Client: A phenylalanine on the target's first helix sits ringed by binder side chains. What makes a good partner for this site?

The target is dynein light chain roadblock-type 2 from Lepeophtheirus salmonis: MLVEEMEEKFKRIVSHTRNEDVLGGLIIDEEGSVIKSTLDNKLTETYADFIAELVSNARKLFRNLDDDVTFFRYTTKKFNVMIALDKSFLFVVLTSSYLASNVN

The starting minibinder has 90 residues: PSEKELRKILKRFVFRAKLYRKRKNSLVAQAEEIFAKPNPSDEDKKRLSELLDELEDLVYNPGKFFNKGGLSGESEEEEEEEEEEEEEEQ

In silico complex, binder last:
């Protein structure tokens, strides 16, 4: 019973993170300028501008609440994206999405 | 910052992402080993609860892992410490 409840919790947690291969990394500044990237040029350009704008909007929202965003993650059908914020830099990692595995 | 420094910082961040995956897979494997037992002991059940708490924190609070110690200013010393002990303070 208790072990079975723990197993259900375990399976739920694992389902959110299975099949996360690291595809590469990206460092951008707050303005969306690419500082360094291991991703191909198309992915770099596409995600740099989008992520910079996303982060800028998120920071404005939470700063109005006297708070700061330090990390967030989102998942799409193609990618799991993790973003760490440190001073004026955005550190981005793209991994393969667990949704891509489950959908197929 | 110089080209050399930027390359080093990016390598360190990518390496930290690989450590994140390694830690997660280790917790999963340890939990799976206990779930495979037909009659887990009380000590096994306590360990399983601890593993699940750590795994839950790692998966739902990854910022604690990635933002530890600052990303842009980190040094090579952190890598040696991580190899000796793997605890949440990493």
């Amino acid at each position: 019973m208790l072990v079975e409840e723990m197993e259900e919790k375990f399976k739920r947690i694992v389902s959110h993170t299975r099949n996360e291969d690291v595809l590469g990394g990206l460092i951008i500044d707050e303005e969306g300028s690419v500082i360094k990237s291991t991703l191909d040029n198309k992915l770099t350009e596409t995600y740099a501008d989008f992520i910079a704008e996303l982060v800028s909007n998120a920071r404005k929202l939470f700063r109005n609440l006297d708070d700061d965003v330090t990390f967030f993650r989102y998942t799409t059908k193609k990618f799991n994206v993790m973003i760490a914020l440190d001073k004026s830099f955005l550190f981005v990692v793209l991994t393969s999405s667990y949704l891509a595995s489950n959908v197929n | 910052p110089s080209e050399k420094e930027l390359r080093k910082i990016l390598k360190r961040f990518v390496f930290r992402a690989k450590l994140y995956r390694k830690r997660k897979n280790s917790l999963v494997a340890q939990a799976e080993e206990i779930f495979a037992k037909p009659n887990p002991s009380d000590e096994d059940k306590k360990r399983l609860s601890e593993l699940l708490d750590e795994l839950e924190d790692l998966v739902y609070n990854p910022g604690k892992f990635f933002n530890k110690g600052g990303l842009s200013g980190e040094s090579e010393e952190e890598e040696e410490e991580e190899e000796e002990e793997e605890e949440e303070e990493q």

Consultant: That residue is target Phe10, gripped by binder helices 1 and 2. Helix 1 also crosses the target's sheet, alongside helix 3 and a loop. All structures and outcomes here are model predictions, with no assay behind them.

Client: What does R7E+N25D do?

Consultant: It is expected to help, and becomes the parent, the design that later mutations build on. Binder Glu7 rests against target Lys36, which arginine only grazes, so removing like-charge repulsion may contribute. Binder position 25 stays out of steady contact, and Lys24 loses its hydrogen bond to target Thr17's backbone.

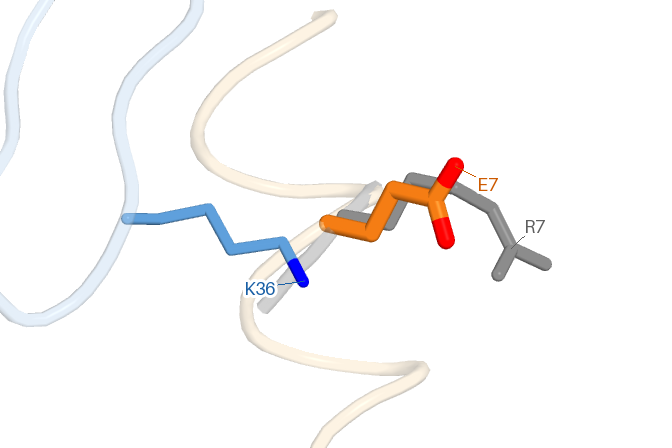
R7E beside target Lys36, with the old side chain gray, the new one orange and target residues blue. Throughout, dashed lines are the polar contacts of just the one model drawn; the text follows the consensus of the predictions, so the two can differ.

Client: And F13H+A31F+L48Y+L52W?

Consultant: This is expected to hurt badly, leaving no reliable pose. Polar histidine replaces binder Phe13 on the target's hydrophobic sheet, while three aromatics may crowd target Met6 and Phe10. Either could be responsible.

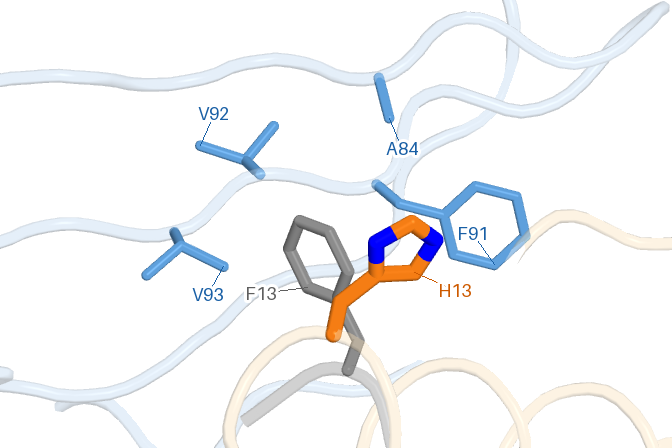
F13H with target Ala84, Phe91, Val92 and Val93.

Client: How about A31M+L52Y+G63A?

Consultant: The variant is expected to hurt. Binder Met31 retains target Phe10 and binder Ala63 meets target Phe71, but Tyr52 trades target Phe10 for Lys9 and Ile13. Its bulk may disturb helix 2, which loses its salt bridge to target Lys9 and hydrogen bond to His16.

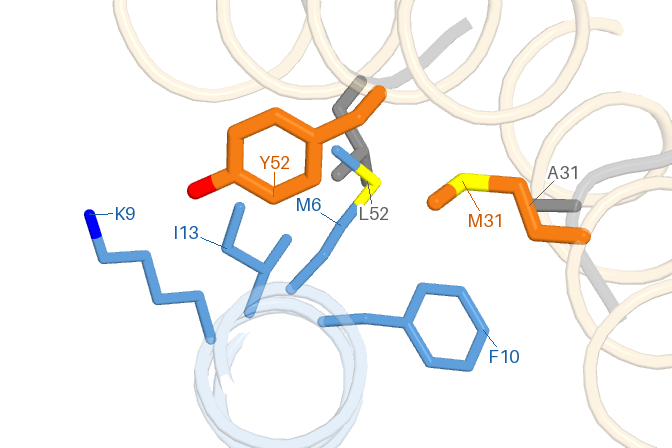
L52Y+A31M with target Met6, Lys9, Phe10 and Ile13.

Client: What about R21L+E32G+E56D+Y60W?

Consultant: These are expected to hurt, and the binder's placement becomes uncertain. Leucine cannot keep the salt bridge to target Asp21, and glycine removes a side chain from target Phe10. Both helix 2 mutations also alter partners of target Ile13, so blame is unclear.

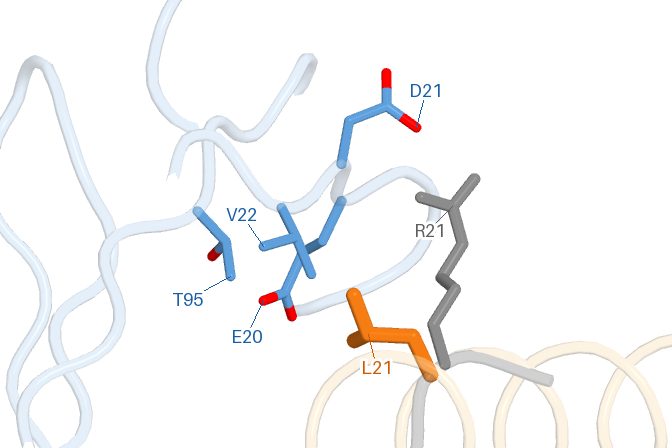
R21L with target Glu20, Asp21 and Val22.

Client: Does E74R matter?

Consultant: No real change is expected, so the parent stays. This binder loop position has no lasting target contact with either charge.

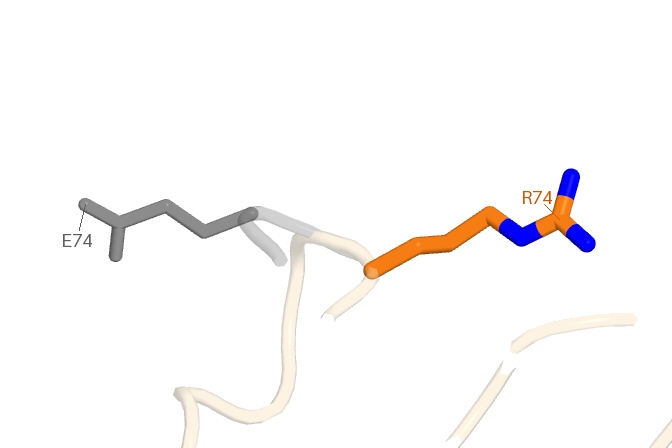
E74R, with the old binder overlaid on the new pose and no target residue nearby.

Client: What does R21N do alone?

Consultant: It looks neutral and is not kept. The salt bridge to target Asp21 gives way to a hydrogen bond with target Glu20's backbone, suggesting that the positive charge is dispensable.

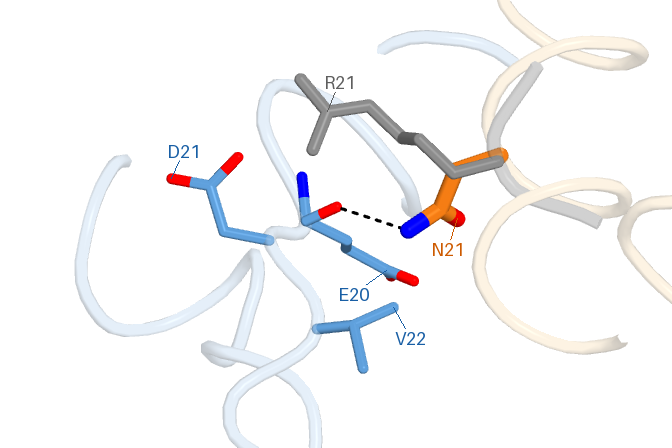
R21N with target Glu20, Asp21 and Val22.

Client: And I9P+R21D+S72F?

Consultant: Together they are expected to help, making a new parent. Binder Phe72 gives up serine's backbone hydrogen bond to target Asp86 but lies against Asp86, Lys87, Phe89 and Phe91. That coverage may outweigh the lost salt bridges to target Glu20 and Asp21, though no variant isolates it. Binder Pro9 still touches target Phe91, while binder Asp21 only skims the target's loop.

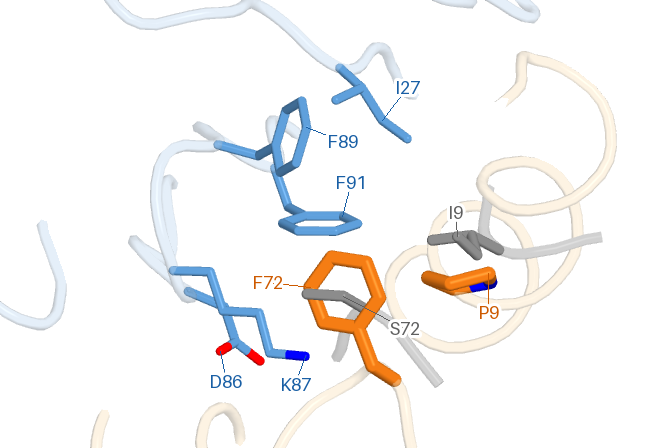
S72F+I9P with target Ile27, Asp86, Lys87, Phe89 and Phe91.

Client: What comes of L10F+F35L+K46R?

Consultant: The prediction is about level, and the parent stands. The binder's new ring at position 10 additionally reaches target Thr38, while its smaller Leu35 lets go of target Val3 and Met6. Binder position 46 stays unengaged.

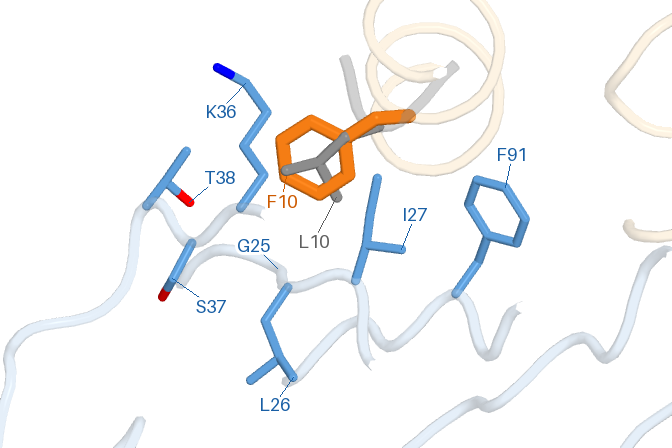
L10F with target Gly25, Ile27, Lys36 and Thr38.

Client: And K18R?

Consultant: It should make little difference, and is not carried forward. Both long, positive side chains lean on target Val22.

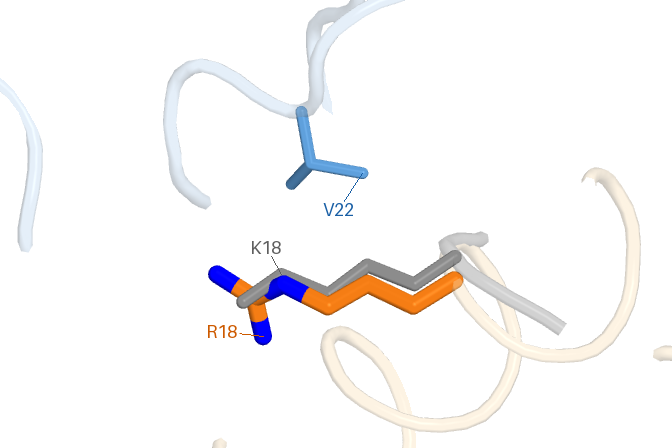
K18R beside target Val22.

Client: How does L10M+F13A+A17W+S49L fare?

Consultant: It is expected to hurt severely, and no dependable pose emerges. Alanine strips away the binder ring covering target Met82, Ala84 and Phe91 through Val93, while tryptophan may not fit against Val93. Both variants replacing binder Phe13 fare very poorly, although each carries other mutations.

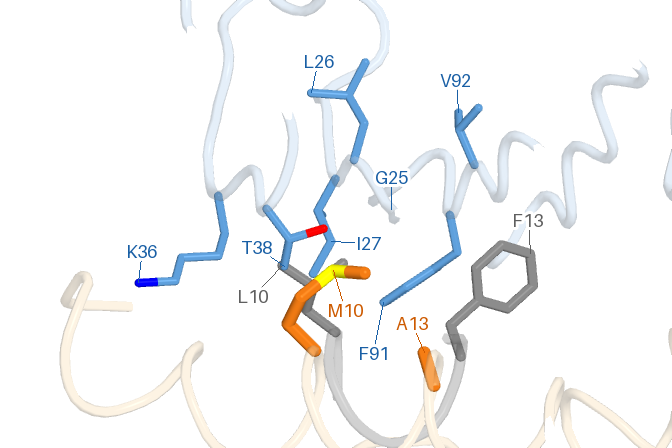
L10M+F13A with target Gly25, Ile27, Lys36, Phe91 and Val92.

Client: What about N67M?

Consultant: This single mutation is expected to help, and joins the parent. On binder helix 3, asparagine's hydrogen bond to target Thr70's backbone is exchanged for methionine packing against target Phe71 and Ala84. Binder Phe13 also reaches Phe71, and binder Glu7 forms a salt bridge with target Lys36. Filling this hydrophobic patch apparently repays the loss of hydrogen bonds, including those to target Arg73.

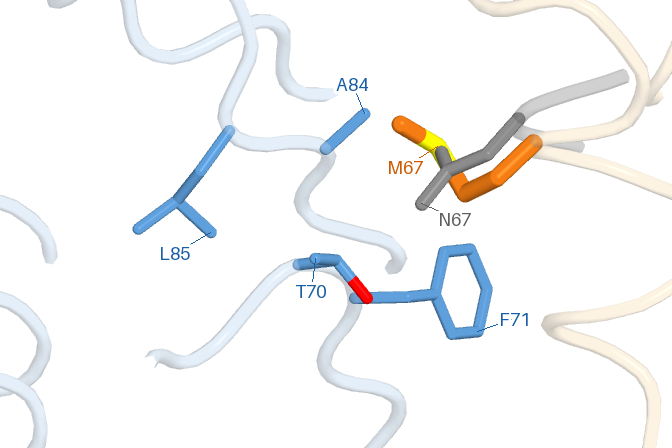
N67M with target Thr70, Phe71 and Ala84.

Client: And V14I+A31I+F35L+D53N?

Consultant: The set is expected to help, and all four are carried forward. Binder Ile14 settles against target Gly25, where the absent side chain plausibly leaves room; valine only brushes target Val22 and Val93. Binder Ile31 offers target Phe10 a larger hydrophobic partner, Leu35 releases target Val3 and Met6, and position 53 still hardly meets target Lys9. The credit cannot be divided.

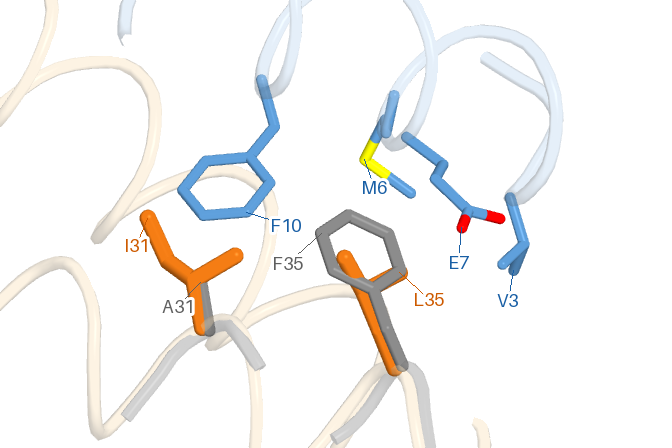
F35L+A31I with target Val3, Met6, Glu7 and Phe10.

Client: What does E89A do?

Consultant: Predicted binding is essentially unchanged, as is the parent. Neither side chain in the binder's tail holds on to the target.

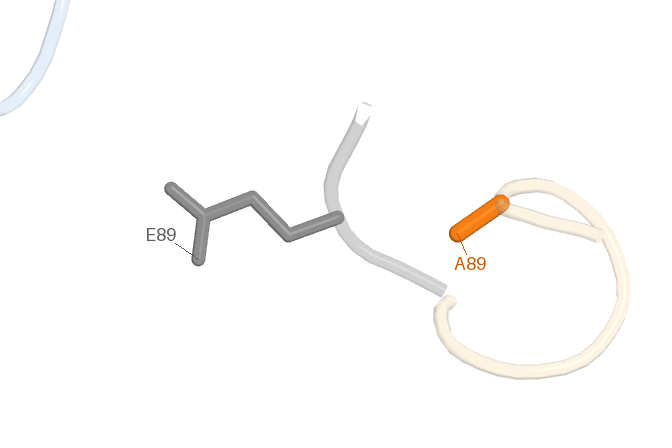
E89A, with the old binder overlaid on the new pose and no target residue nearby.

Client: How about L10F+F15K+K18V?

Consultant: That combination is expected to hurt. The new ring again reaches target Thr38, but binder Ile14 leaves target Gly25, perhaps through crowding, and binder Lys24 loses a hydrogen bond to target Thr17. Binder Val18 keeps target Val22 and position 15 remains unengaged, though valine also suits helices less well than lysine.

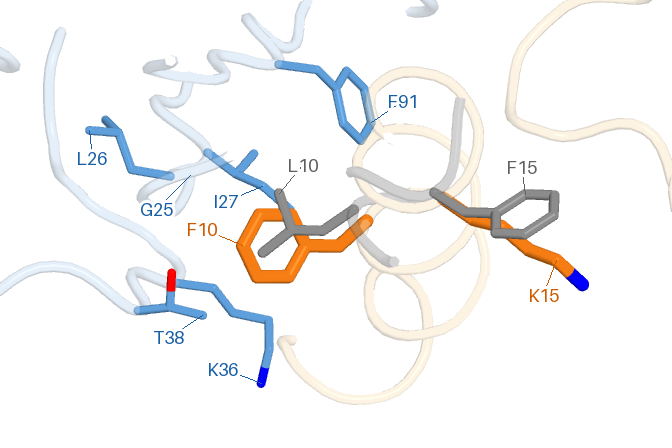
L10F+F15K with target Gly25, Ile27, Lys36 and Thr38.

Client: And L10F+I14V+K24Q+D25N?

Consultant: It too is expected to hurt. The ring adds target Thr38 and Phe91, but binder Val14 falls short of target Gly25. Binder Gln24 keeps the bond to target Arg18's backbone, yet positions 24 and 25 lose hydrogen bonds to target Thr17 and Asn19. Those losses may outweigh the added packing.

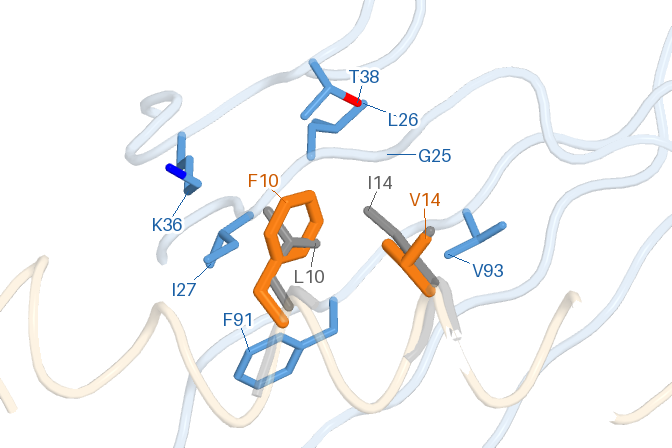
L10F+I14V with target Gly25, Thr38, Phe91 and Val93.

Client: What happens with K24R+E86Y?

Consultant: The pair is expected to hurt. Binder Arg24 keeps lysine's hydrogen bonds and touches more of the target's loop, while binder Tyr86, like the glutamate it replaces, makes no steady contact. Binder Asp25 loses its bond to target Asn19, but otherwise the contacts explain little.

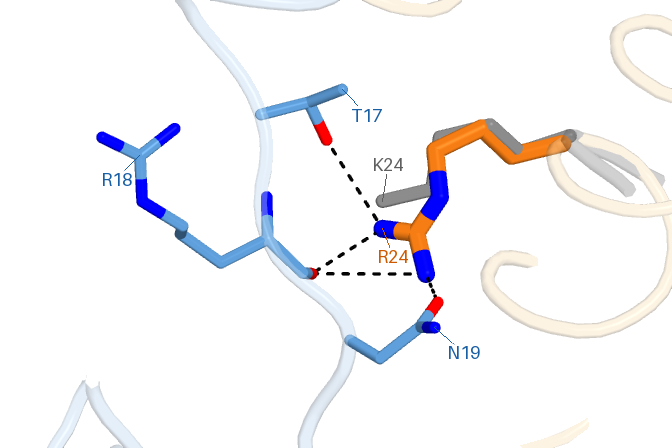
K24R with target Thr17, Arg18 and Asn19.

Client: And E3K+L10K+V28I?

Consultant: These are expected to hurt greatly. Binder Lys10 loses target Gly25 and Leu26 and puts positive charge beside target Ile27 and Lys36, probably a poor setting for it. Binder Lys3 leaves target Ile35, and Phe13 loses target Phe71 and Met82. Binder Ile28 adds target Val14 without rescuing the variant.

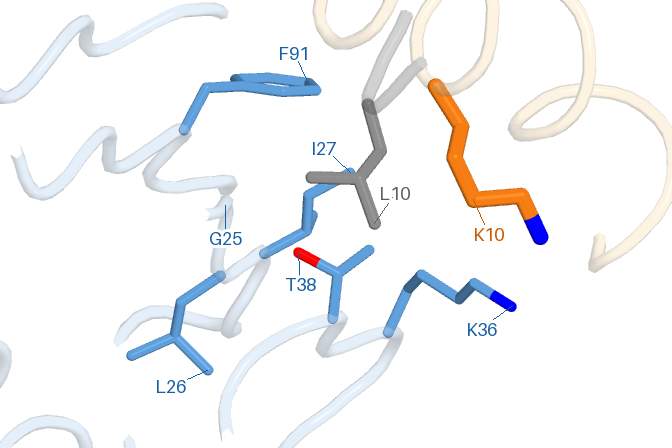
L10K with target Gly25, Leu26, Ile27 and Lys36.

Client: Which design comes out best overall?

Consultant: The one combining R7E+I9P+V14I+R21D+N25D+A31I+F35L+D53N+N67M+S72F. It is predicted to be far better than the start, with a confidently modelled interface.

Its sequence is: PSEKELEKPLKRFIFRAKLYDKRKDSLVAQIEEILAKPNPSDEDKKRLSELLNELEDLVYNPGKFFMKGGLFGESEEEEEEEEEEEEEEQ

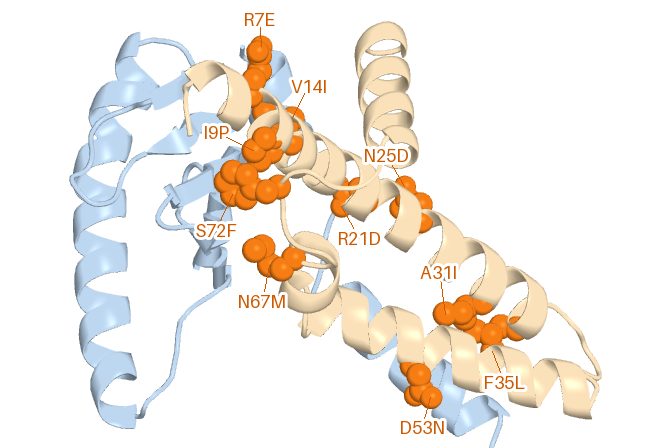
The final complex, with the target pale blue, the binder pale orange and side chains that differ from the start as orange spheres.

Client: So what does this target want from a binder?

Consultant: The predictions favor hydrophobic coverage of two surfaces. Across the target's sheet and adjoining loop, the binder uses aromatic Phe13 and Phe72, aliphatic Leu10 and Ile14, and flexible Met67, the only gain traced to a single mutation. Around target Phe10 and Ile13, it uses medium aliphatic side chains at 28, 31, 35, 52, 55 and 59.

At the rim, they favor binder Glu7 and Glu56 beside target Lys36 and Lys9, binder Tyr60 at target His16, and binder Lys24 and Asp25 bonding to the target's loop around Asn19. They discourage replacing binder Phe13, placing positive charge near target Lys36, and adding bulky aromatics at binder positions 17, 31, 48 or 52, though each warning rests on combined mutations.